# Fitting a minibinder to an eL8/eL30/eS12/Gadd45 domain

How do you cover a greasy patch that has positive charges around its rim? The site on this target, a ribosomal protein eL8/eL30/eS12/Gadd45 domain-containing protein, sets leucines and a phenylalanine among arginines, lysines and small polar groups. A binder has to shield the hydrocarbon from water without stranding the polar atoms beside it.

Target sequence: MNSNQWMSLLGLANRARKIISGEELTVKEIRSGKAKLVILARDASANTKKKITDKCGSYHVPYKMVENRYLLGQAIGKEARVVAAILDEGFAKKLMTLLD

The starting design is a helical minibinder of 80 residues: HKTPKEERIEIADEIIAKMYSDAARILMSVMDGLHSMLKKAGMDTPEGIKILSKIFDVLLKTIIKTSAEIEAELRNLANQ

Predicted structure:
């Protein structure tokens, strides 16, 4: 059902301009309160995972892991991405359900 | 200062983003309503939730496909 529903919804969120990606921009939007959910690839470096998860914890932003950077990149129309942030509560809530 | 064509392209981009955002918002509202109806009827069983997931999948795929067609038409119009 469903193993790819999160990718389709994330793609829709990206077309709606509710997605940003990249480590620095994600940290910026975590700090600003605009990031409602962070998606992090399991194959991100240990340093990236620690930095992102520490910031999520500090600013009370939920995060979810996906299998690898190629799936995350594919979902948002890019080659590879280790981190992305959802800037919309509706998309974030539904994506969290799909990624449980 | 932007040319008229550049302005049309920017407006088309805004319409497209709004179309995707509004379609998704409506889809999620509809799914919340359907879930509530199942719950009131005592049909929020594993089978009922599976049916809701199938409805979501069909509607999401349909929105993506039809929106992509509309997006292409609007971009073509803006580039005339």
């Amino acid at each position: 059902m469903n193993s790819n529903q999160w990718m389709s919804l994330l793609g829709l969120a990206n077309r709606a301009r509710k997605i940003i990606s990249g480590e620095e921009l994600t940290v910026k939007e975590i700090r600003s309160g605009k990031a409602k959910l962070v998606i992090l690839a399991r194959d991100a470096s240990a340093n990236t995972k620690k930095k992102i998860t520490d910031k999520c914890g500090s600013y009370h932003v939920p995060y979810k892991m996906v299998e690898n950077r190629y799936l995350l990149g594919q979902a948002i129309g890019k080659e590879a991405r280790v981190v992305a942030a959802i800037l919309d509560e509706g998309f974030a809530k539904k994506l969290m359900t799909l990624l449980d | 200062h932007k040319t008229p064509k550049e302005e049309r392209i920017e407006i088309a981009d805004e319409i497209i983003a709004k179309m995707y955002s509004d379609a998704a918002r409506i889809l999620m509202s509809v799914m919340d309503g359907l879930h509530s109806m199942l719950k009131k009827a005592g049909m929020d069983t594993p089978e009922g939730i599976k049916i809701l997931s199938k409805i979501f999948d069909v509607l999401l795929k349909t929105i993506i496909k039809t929106s992509a067609e509309i997006e292409a038409e609007l971009r073509n119009l803006a580039n005339q």

All structures and outcomes here are computed predictions, plausible but untested by experiment.

At the start, the binder's first helix lays Ala17, Tyr20, Ala24 and Met28 along a surface running from target Arg17 past Leu12 to Phe91. Its second helix presents Ser53, Phe56, Leu60, Ile63 and Ile64, mostly toward the target helix bearing Gln5, Ser8 and Leu9. Each trial makes its changes to the binder, starting from the best design so far.

## Trial 1: Ala24 to Glu, Asp57 to Asn

With Ala24 changed to Glu and Asp57 to Asn, engagement with the target likely fades sharply. Ala24, on the first helix, rests against target Leu12 and Phe91, while Asp57, on the second, only grazes target Gln5. The variant has no reliable bound structure to inspect. Forcing a carboxylate between hydrophobic side chains is the likelier culprit, though the changes are not separated.

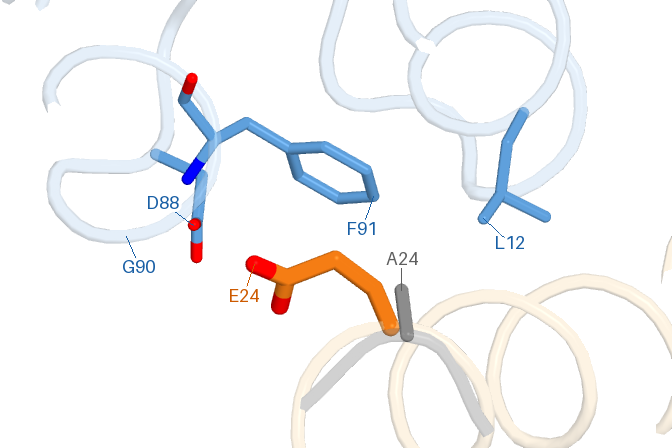
Ala24 to Glu near target Leu12 and Phe91, with the old side chain gray, the new one orange and target residues blue. These views use one predicted model apiece and draw its polar contacts as dashes; some don't hold up in repeat predictions, and the text doesn't count them.

## Trial 2: Ala17 to Tyr, Tyr20 to Asp

For Ala17 to Tyr with Tyr20 to Asp, the predicted binding outlook is strongly negative. Position 17 still meets target Ala16 and Arg17. Asp20 keeps tyrosine's contacts with target Leu12 and Arg15 and forms a salt bridge to that arginine, but loses Ala16. The charge pair apparently cannot offset the missing ring, the added bulk at 17, or both.

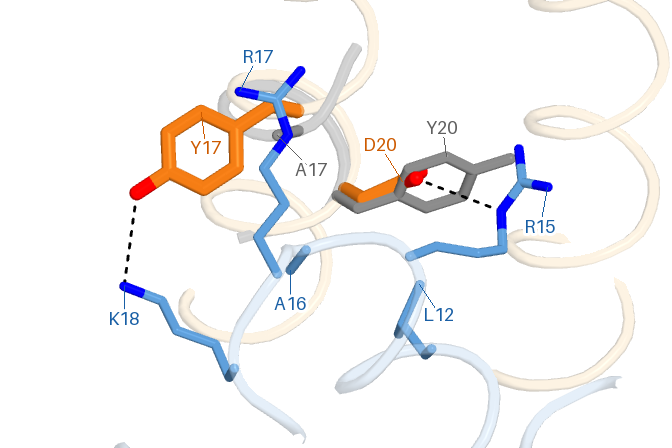
Tyr20 to Asp and Ala17 to Tyr beside target Leu12, Arg15, Ala16 and Arg17.

## Trial 3: Phe56 to Trp, Ile64 to Leu

With Phe56 to Trp and Ile64 to Leu in place, predicted binding falls. Phe56 lies against target Lys94 and Leu98, whereas tryptophan meets Gln5 and Leu9 instead. Position 64 gives up target Ser8 and only brushes Leu12 and Arg15, and binder Leu60 loses target Leu9. The second helix may be sitting less snugly.

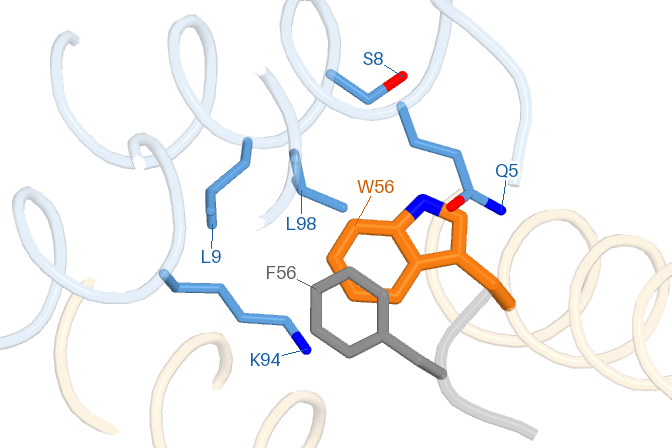
Phe56 to Trp among target Gln5, Leu9, Lys94 and Leu98.

## Trial 4: Ala17 to Glu, Met28 to Gln

Consider Ala17 to Glu with Met28 to Gln. Relative to the best design so far, predicted affinity is greatly lowered. Ala17 sits against target Ala16 and Arg17, and Met28 against target Gly90, Phe91 and Lys94, but the variant cannot be placed with confidence. Both replacements are polar, and stripping water from them may cost more than these surfaces repay.

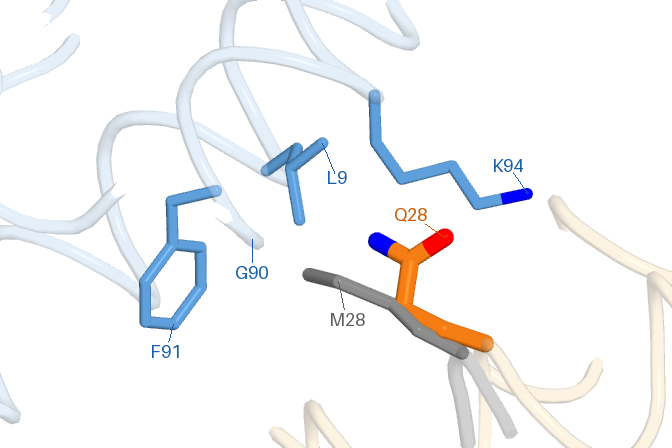
Met28 to Gln near target Gly90, Phe91 and Lys94.

## Trial 5: Ile64 to Leu, Leu74 to Ile

Ile64 to Leu with Leu74 to Ile brings essentially no change in predicted binding. Leu64 keeps isoleucine's contact with target Ser8 and adds Leu12. Position 74, farther along the second helix, has no lasting target contact in either form. Both changes merely move a branch within a hydrocarbon side chain, and the starting design stays on.

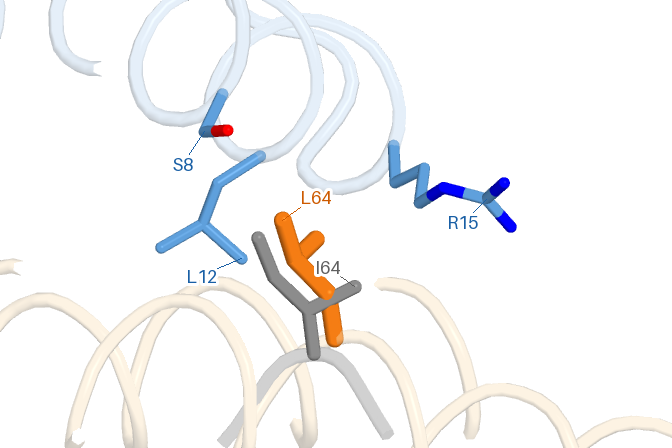
Ile64 to Leu beside target Ser8, Leu12 and Arg15.

## Trial 6: Phe56 to Tyr, Ile64 to Thr

When Phe56 becomes Tyr and Ile64 becomes Thr, engagement is expected to fade. The ring at 56 leaves target Lys94 and Leu98 for Gln5. Thr64 loses target Ser8 and just skims Leu12 and Arg15, while binder Leu60 parts from target Leu9. Adding hydroxyls at both positions may unsettle this largely nonpolar face.

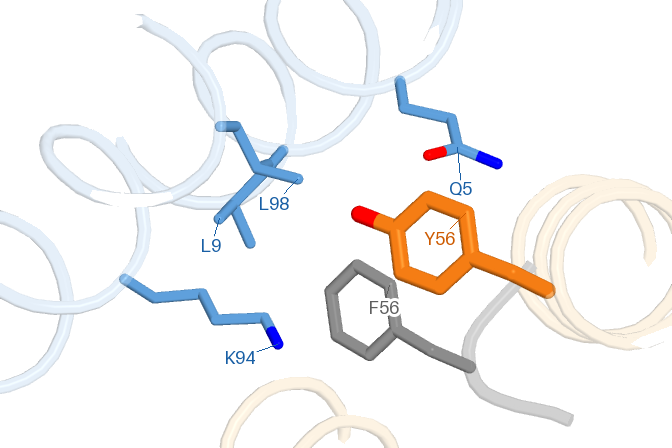
Phe56 to Tyr among target Gln5, Leu9, Lys94 and Leu98.

## Trial 7: Val58 to Ile, Leu74 to Ile

For Val58 to Ile with Leu74 to Ile, the predicted binding outlook is positive. Neither second-helix position touches the target consistently, before or after, so the contacts do not explain the gain. Better packing within the binder is one possibility. Both changes are carried forward.

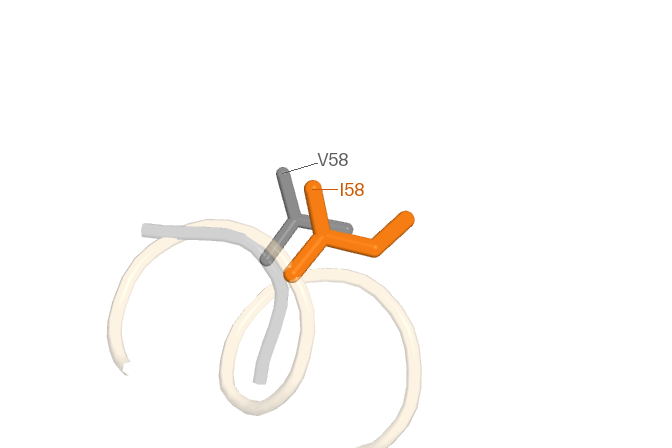
Val58 to Ile, with no target residue near enough to draw.

## Trial 8: Ala17 to Arg, Phe56 to Asp

With Ala17 to Arg and Phe56 to Asp in place, predicted binding falls steeply. No dependable complex emerges, so the explanation rests on the old contacts. Arginine would bring a positive charge to where the binder's alanine meets target Ala16 and Arg17. Aspartate would remove the ring that lies against target Gln5, Lys94 and Leu98. Either could be damaging.

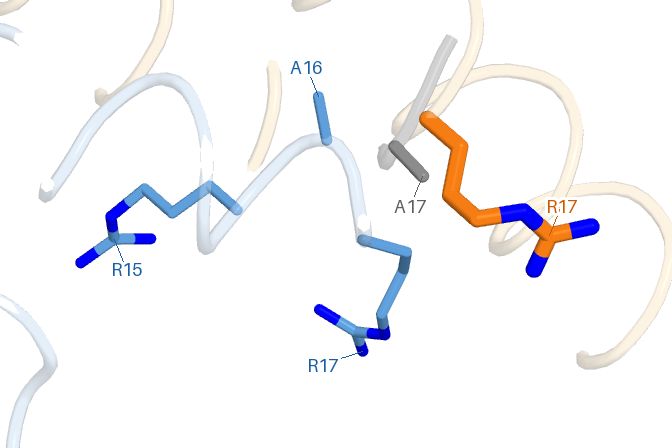
Binder Ala17 to Arg beside target Arg15, Ala16 and Arg17.

## Trial 9: Ser21 to Trp, Glu71 to Tyr

Consider Ser21 to Trp with Glu71 to Tyr. Predicted affinity is lowered. On the first helix, Ser21 hardly reaches target Ala16 and Lys18, while tryptophan leans on target Lys18 and Phe91 and hydrogen-bonds to Asp88. Binder Phe56 also gains target Leu9. On the second helix, however, Glu71's salt bridge to target Arg15 disappears, and tyrosine offers no steady replacement. That loss may outweigh the gains, or the large indole may carry its own cost.

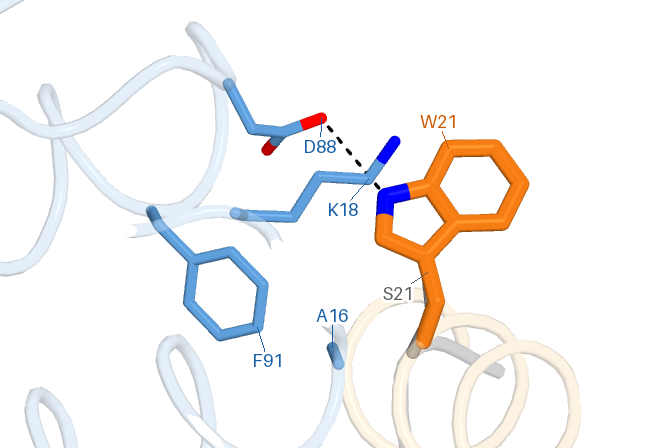
Ser21 to Trp near target Lys18, Asp88 and Phe91.

## Trial 10: Ile64 to Leu

Ile64 to Leu, on its own, is a predicted step back from the best design so far. In this background both side chains touch target Ser8 and Leu12, so the contacts leave the decline unexplained. Isomers can share neighbors and still fill the space differently.

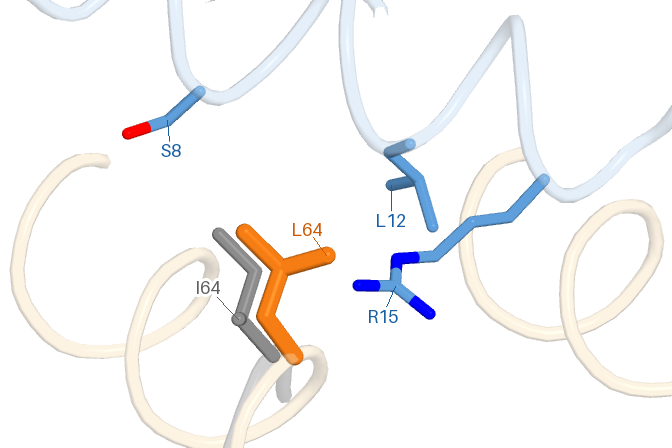
Ile64 to Leu facing target Ser8, Leu12 and Arg15.

## Trial 11: Arg25 to Lys, Lys61 to Gln

With Arg25 changed to Lys and Lys61 to Gln, engagement is predicted to intensify. Position 25, on the first helix, makes no steady target contact either way. On the second helix, Lys61 has none either, but Gln61 hydrogen-bonds to target Ser8. That bond, and less positive charge facing a basic site, may explain the gain, although neither change is tested alone. Both are kept.

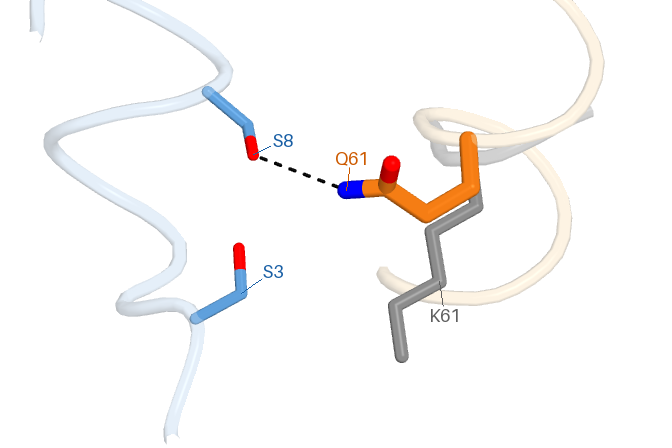
Lys61 to Gln near target Ser3 and Ser8.

## Trial 12: Tyr20 to Trp, Ile63 to Thr

For Tyr20 to Trp with Ile63 to Thr, the predicted binding outlook is negative. Trp20 holds target Leu12 and Arg15 but loses Ala16, and Thr63 gives up isoleucine's contact with target Leu12. Binder Phe56 and Leu60 gain target Leu9 and Leu12 respectively, but the first helix seems to loosen. Its Asp13 loses a salt bridge to target Arg17, Ala17 leaves target Ala16, and Met28 leaves target Gly90. Perhaps a larger residue on one helix and a smaller one on the other tilt the binder.

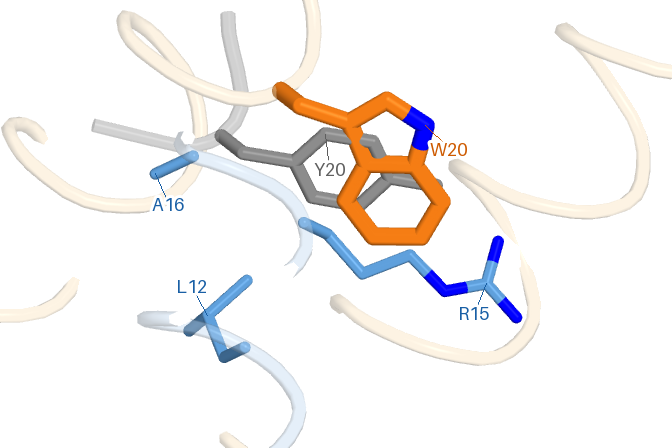
Tyr20 to Trp beside target Leu12, Arg15 and Ala16.

## Trial 13: Tyr20 to Met, Phe56 to Ser

With Tyr20 to Met and Phe56 to Ser in place, modelled binding falls a long way. Met20 retains target Arg15 and Ala16 but misses Leu12. Ser56 barely reaches target Gln5 and abandons Lys94 and Leu98. A new hydrogen bond from binder Ser67 to target Arg15 appears to be poor compensation for losing hydrophobic contact on both helices.

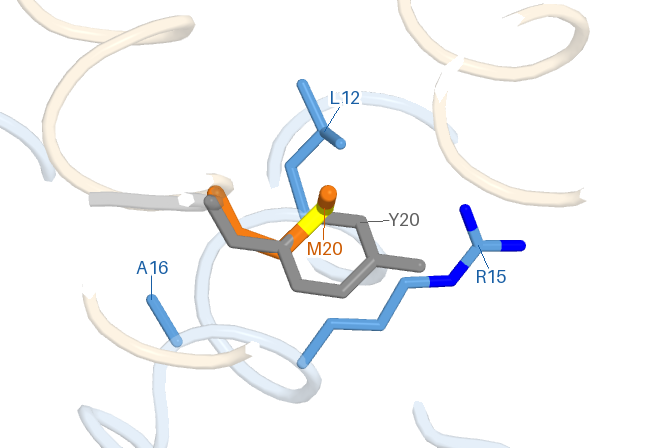
Tyr20 to Met beside target Leu12, Arg15 and Ala16.

## Trial 14: Met28 to Phe

Consider Met28 to Phe. Relative to the best design so far, predicted affinity is raised. Methionine here touches target Gly90 and Lys94, and phenylalanine keeps both while adding Leu9 and Phe91. A broad, rigid ring probably fills this hydrophobic patch better than a flexible chain. The gain comes even though binder Ala24 loses target Leu12 and binder Glu71 loses its salt bridge to target Arg15. Phe28 is carried forward.

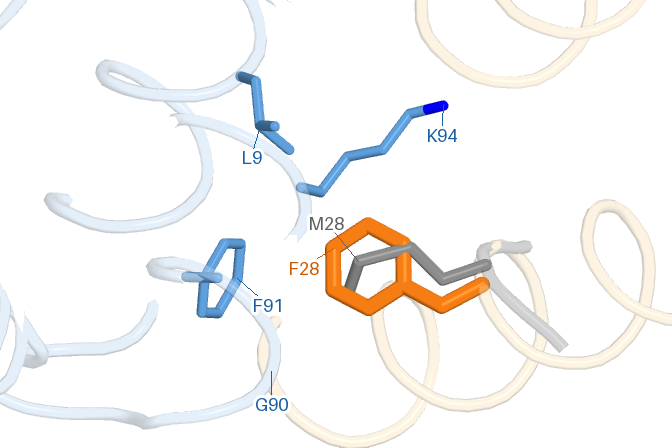
Met28 to Phe among target Leu9, Gly90, Phe91 and Lys94.

## Trial 15: Ala17 to Ile, Leu60 to Trp

Ala17 to Ile with Leu60 to Trp is a large regression in predicted binding. Beforehand, Ala17 meets target Ala16 and Arg17, and Leu60 fits against target Ser8 and Leu9. Afterward, the binder's placement is uncertain. Both side chains grow, so crowding is a reasonable guess, particularly with tryptophan in the middle of the interface.

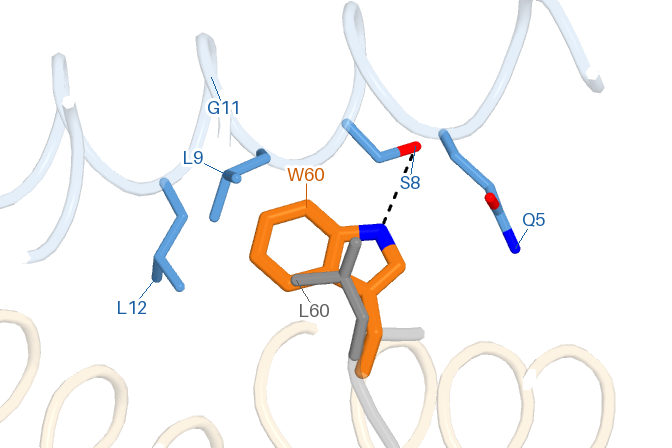
Leu60 to Trp near target Ser8, Leu9 and Leu12.

## Trial 16: Tyr20 to Ile, Phe56 to Tyr

When Tyr20 becomes Ile and Phe56 becomes Tyr, engagement is expected to remain about steady. Ile20 preserves the contacts with target Leu12, Arg15 and Ala16, suggesting that a ring is not essential there. Tyr56 keeps target Lys94 but loses Gln5 and Leu98. Binder Ser53 loses its backbone hydrogen bond to target Gln5, and binder Leu60 leaves target Ser8 and Leu9. In possible compensation, target Arg15 gains a hydrogen bond from binder Ser67 and a salt bridge from binder Glu71. Neither change is kept.

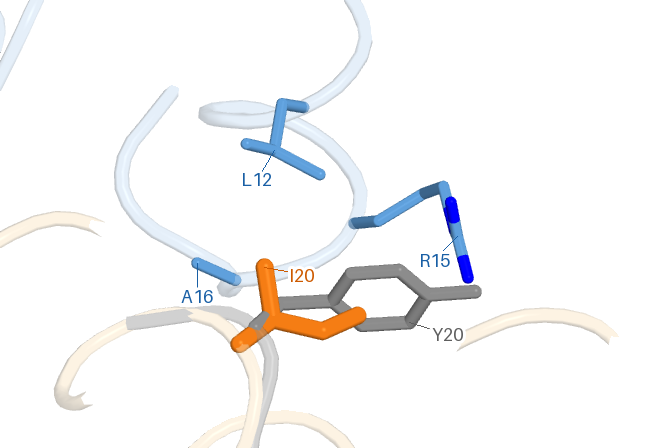
Tyr20 to Ile beside target Leu12, Arg15 and Ala16.

## Trial 17: Ala17 to Val, Ile64 to Leu

For Ala17 to Val with Ile64 to Leu, the predicted binding outlook is positive. Val17 stays on target Ala16 and Arg17, and Leu64 adds target Leu12 to Ser8. Target Leu12 also gains binder Ala24 and Leu60 while losing Ile63, and binder Phe56 picks up target Leu9. Since Leu64 alone is a setback in an earlier background, the benefit may come from valine, from the pairing, or from surroundings altered since then. Both changes are kept.

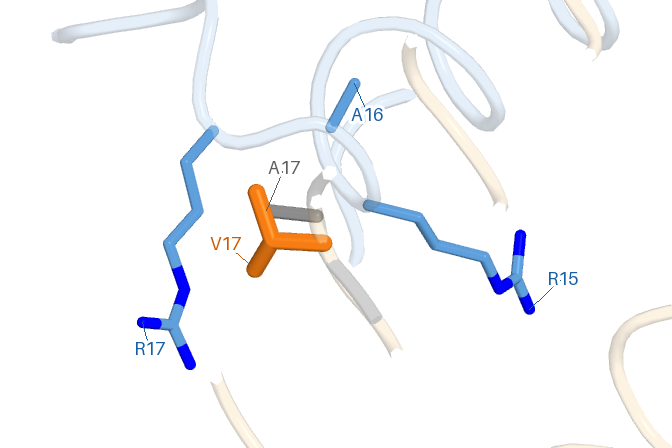
Binder Ala17 to Val beside target Arg15, Ala16 and Arg17.

## Trial 18: Tyr20 to Arg

With Tyr20 to Arg in place, predicted binding falls. Arginine still spans target Leu12, Arg15 and Ala16, but puts its positive charge close to that of Arg15. Binder Arg75 also ends up near target Arg17, and target Leu12 trades binder Ala24 for Ile63. Repulsion probably contributes, along with a less hydrophobic cover for this patch. Tyr20 stays.

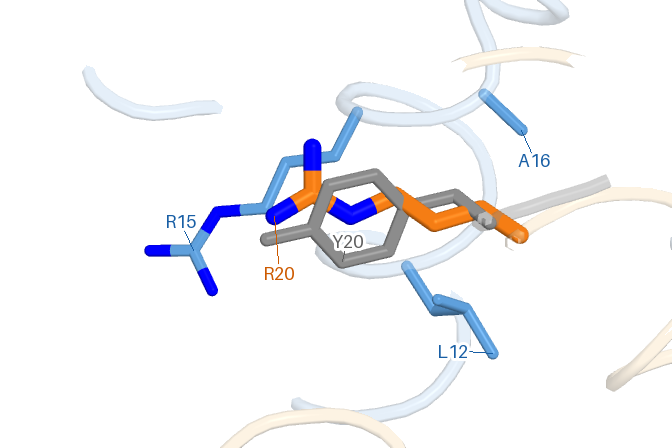
Tyr20 to Arg beside target Leu12, Arg15 and Ala16.

## The best design and what the target wants

The best design overall comes from trial 17 and is predicted to bind far better than the start, with a confidently modelled interface. It carries Ala17 to Val, Arg25 to Lys, Met28 to Phe, Val58 to Ile, Lys61 to Gln, Ile64 to Leu and Leu74 to Ile.

Final sequence: HKTPKEERIEIADEIIVKMYSDAAKILFSVMDGLHSMLKKAGMDTPEGIKILSKIFDILLQTILKTSAEIEAEIRNLANQ

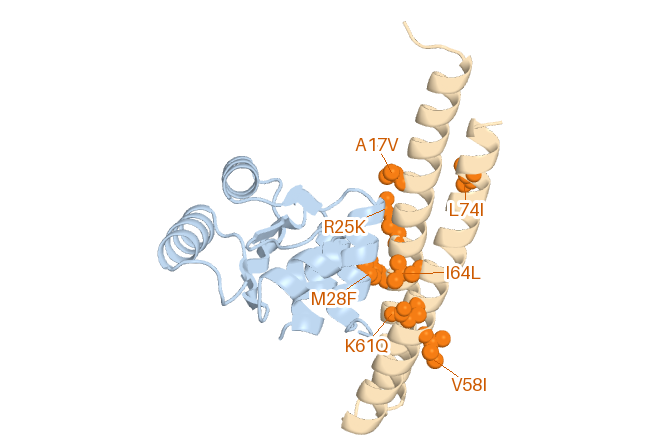
The final complex, with the target pale blue, the binder pale orange and side chains that differ from the start as orange spheres.

The predictions favor a closely fitted hydrophobic face over target Leu9, Leu12 and Phe91. On the binder's first helix, that means a compact residue such as valine at 17, an uncharged side chain such as tyrosine at 20 that spans target Leu12 to Ala16, alanine at 24, and phenylalanine at 28, the only change shown to help by itself.

On the second helix, they favor phenylalanine at 56 and leucine at 60, with leucine or isoleucine at 64 depending on the background. Polar residues line the edge, where binder Ser53 and Asp57 meet target Gln5 and binder Gln61 hydrogen-bonds to target Ser8.

The predictions disfavor charges at binder positions 17, 20, 24 and 56, tryptophan at 20, 56 or 60, and a small polar residue at 56. Apart from arginine at 20, these warnings come from paired changes, so the blame is uncertain. A new salt bridge or hydrogen bond to the target's charged rim is not expected to improve a design that gives up hydrophobic fit along the way.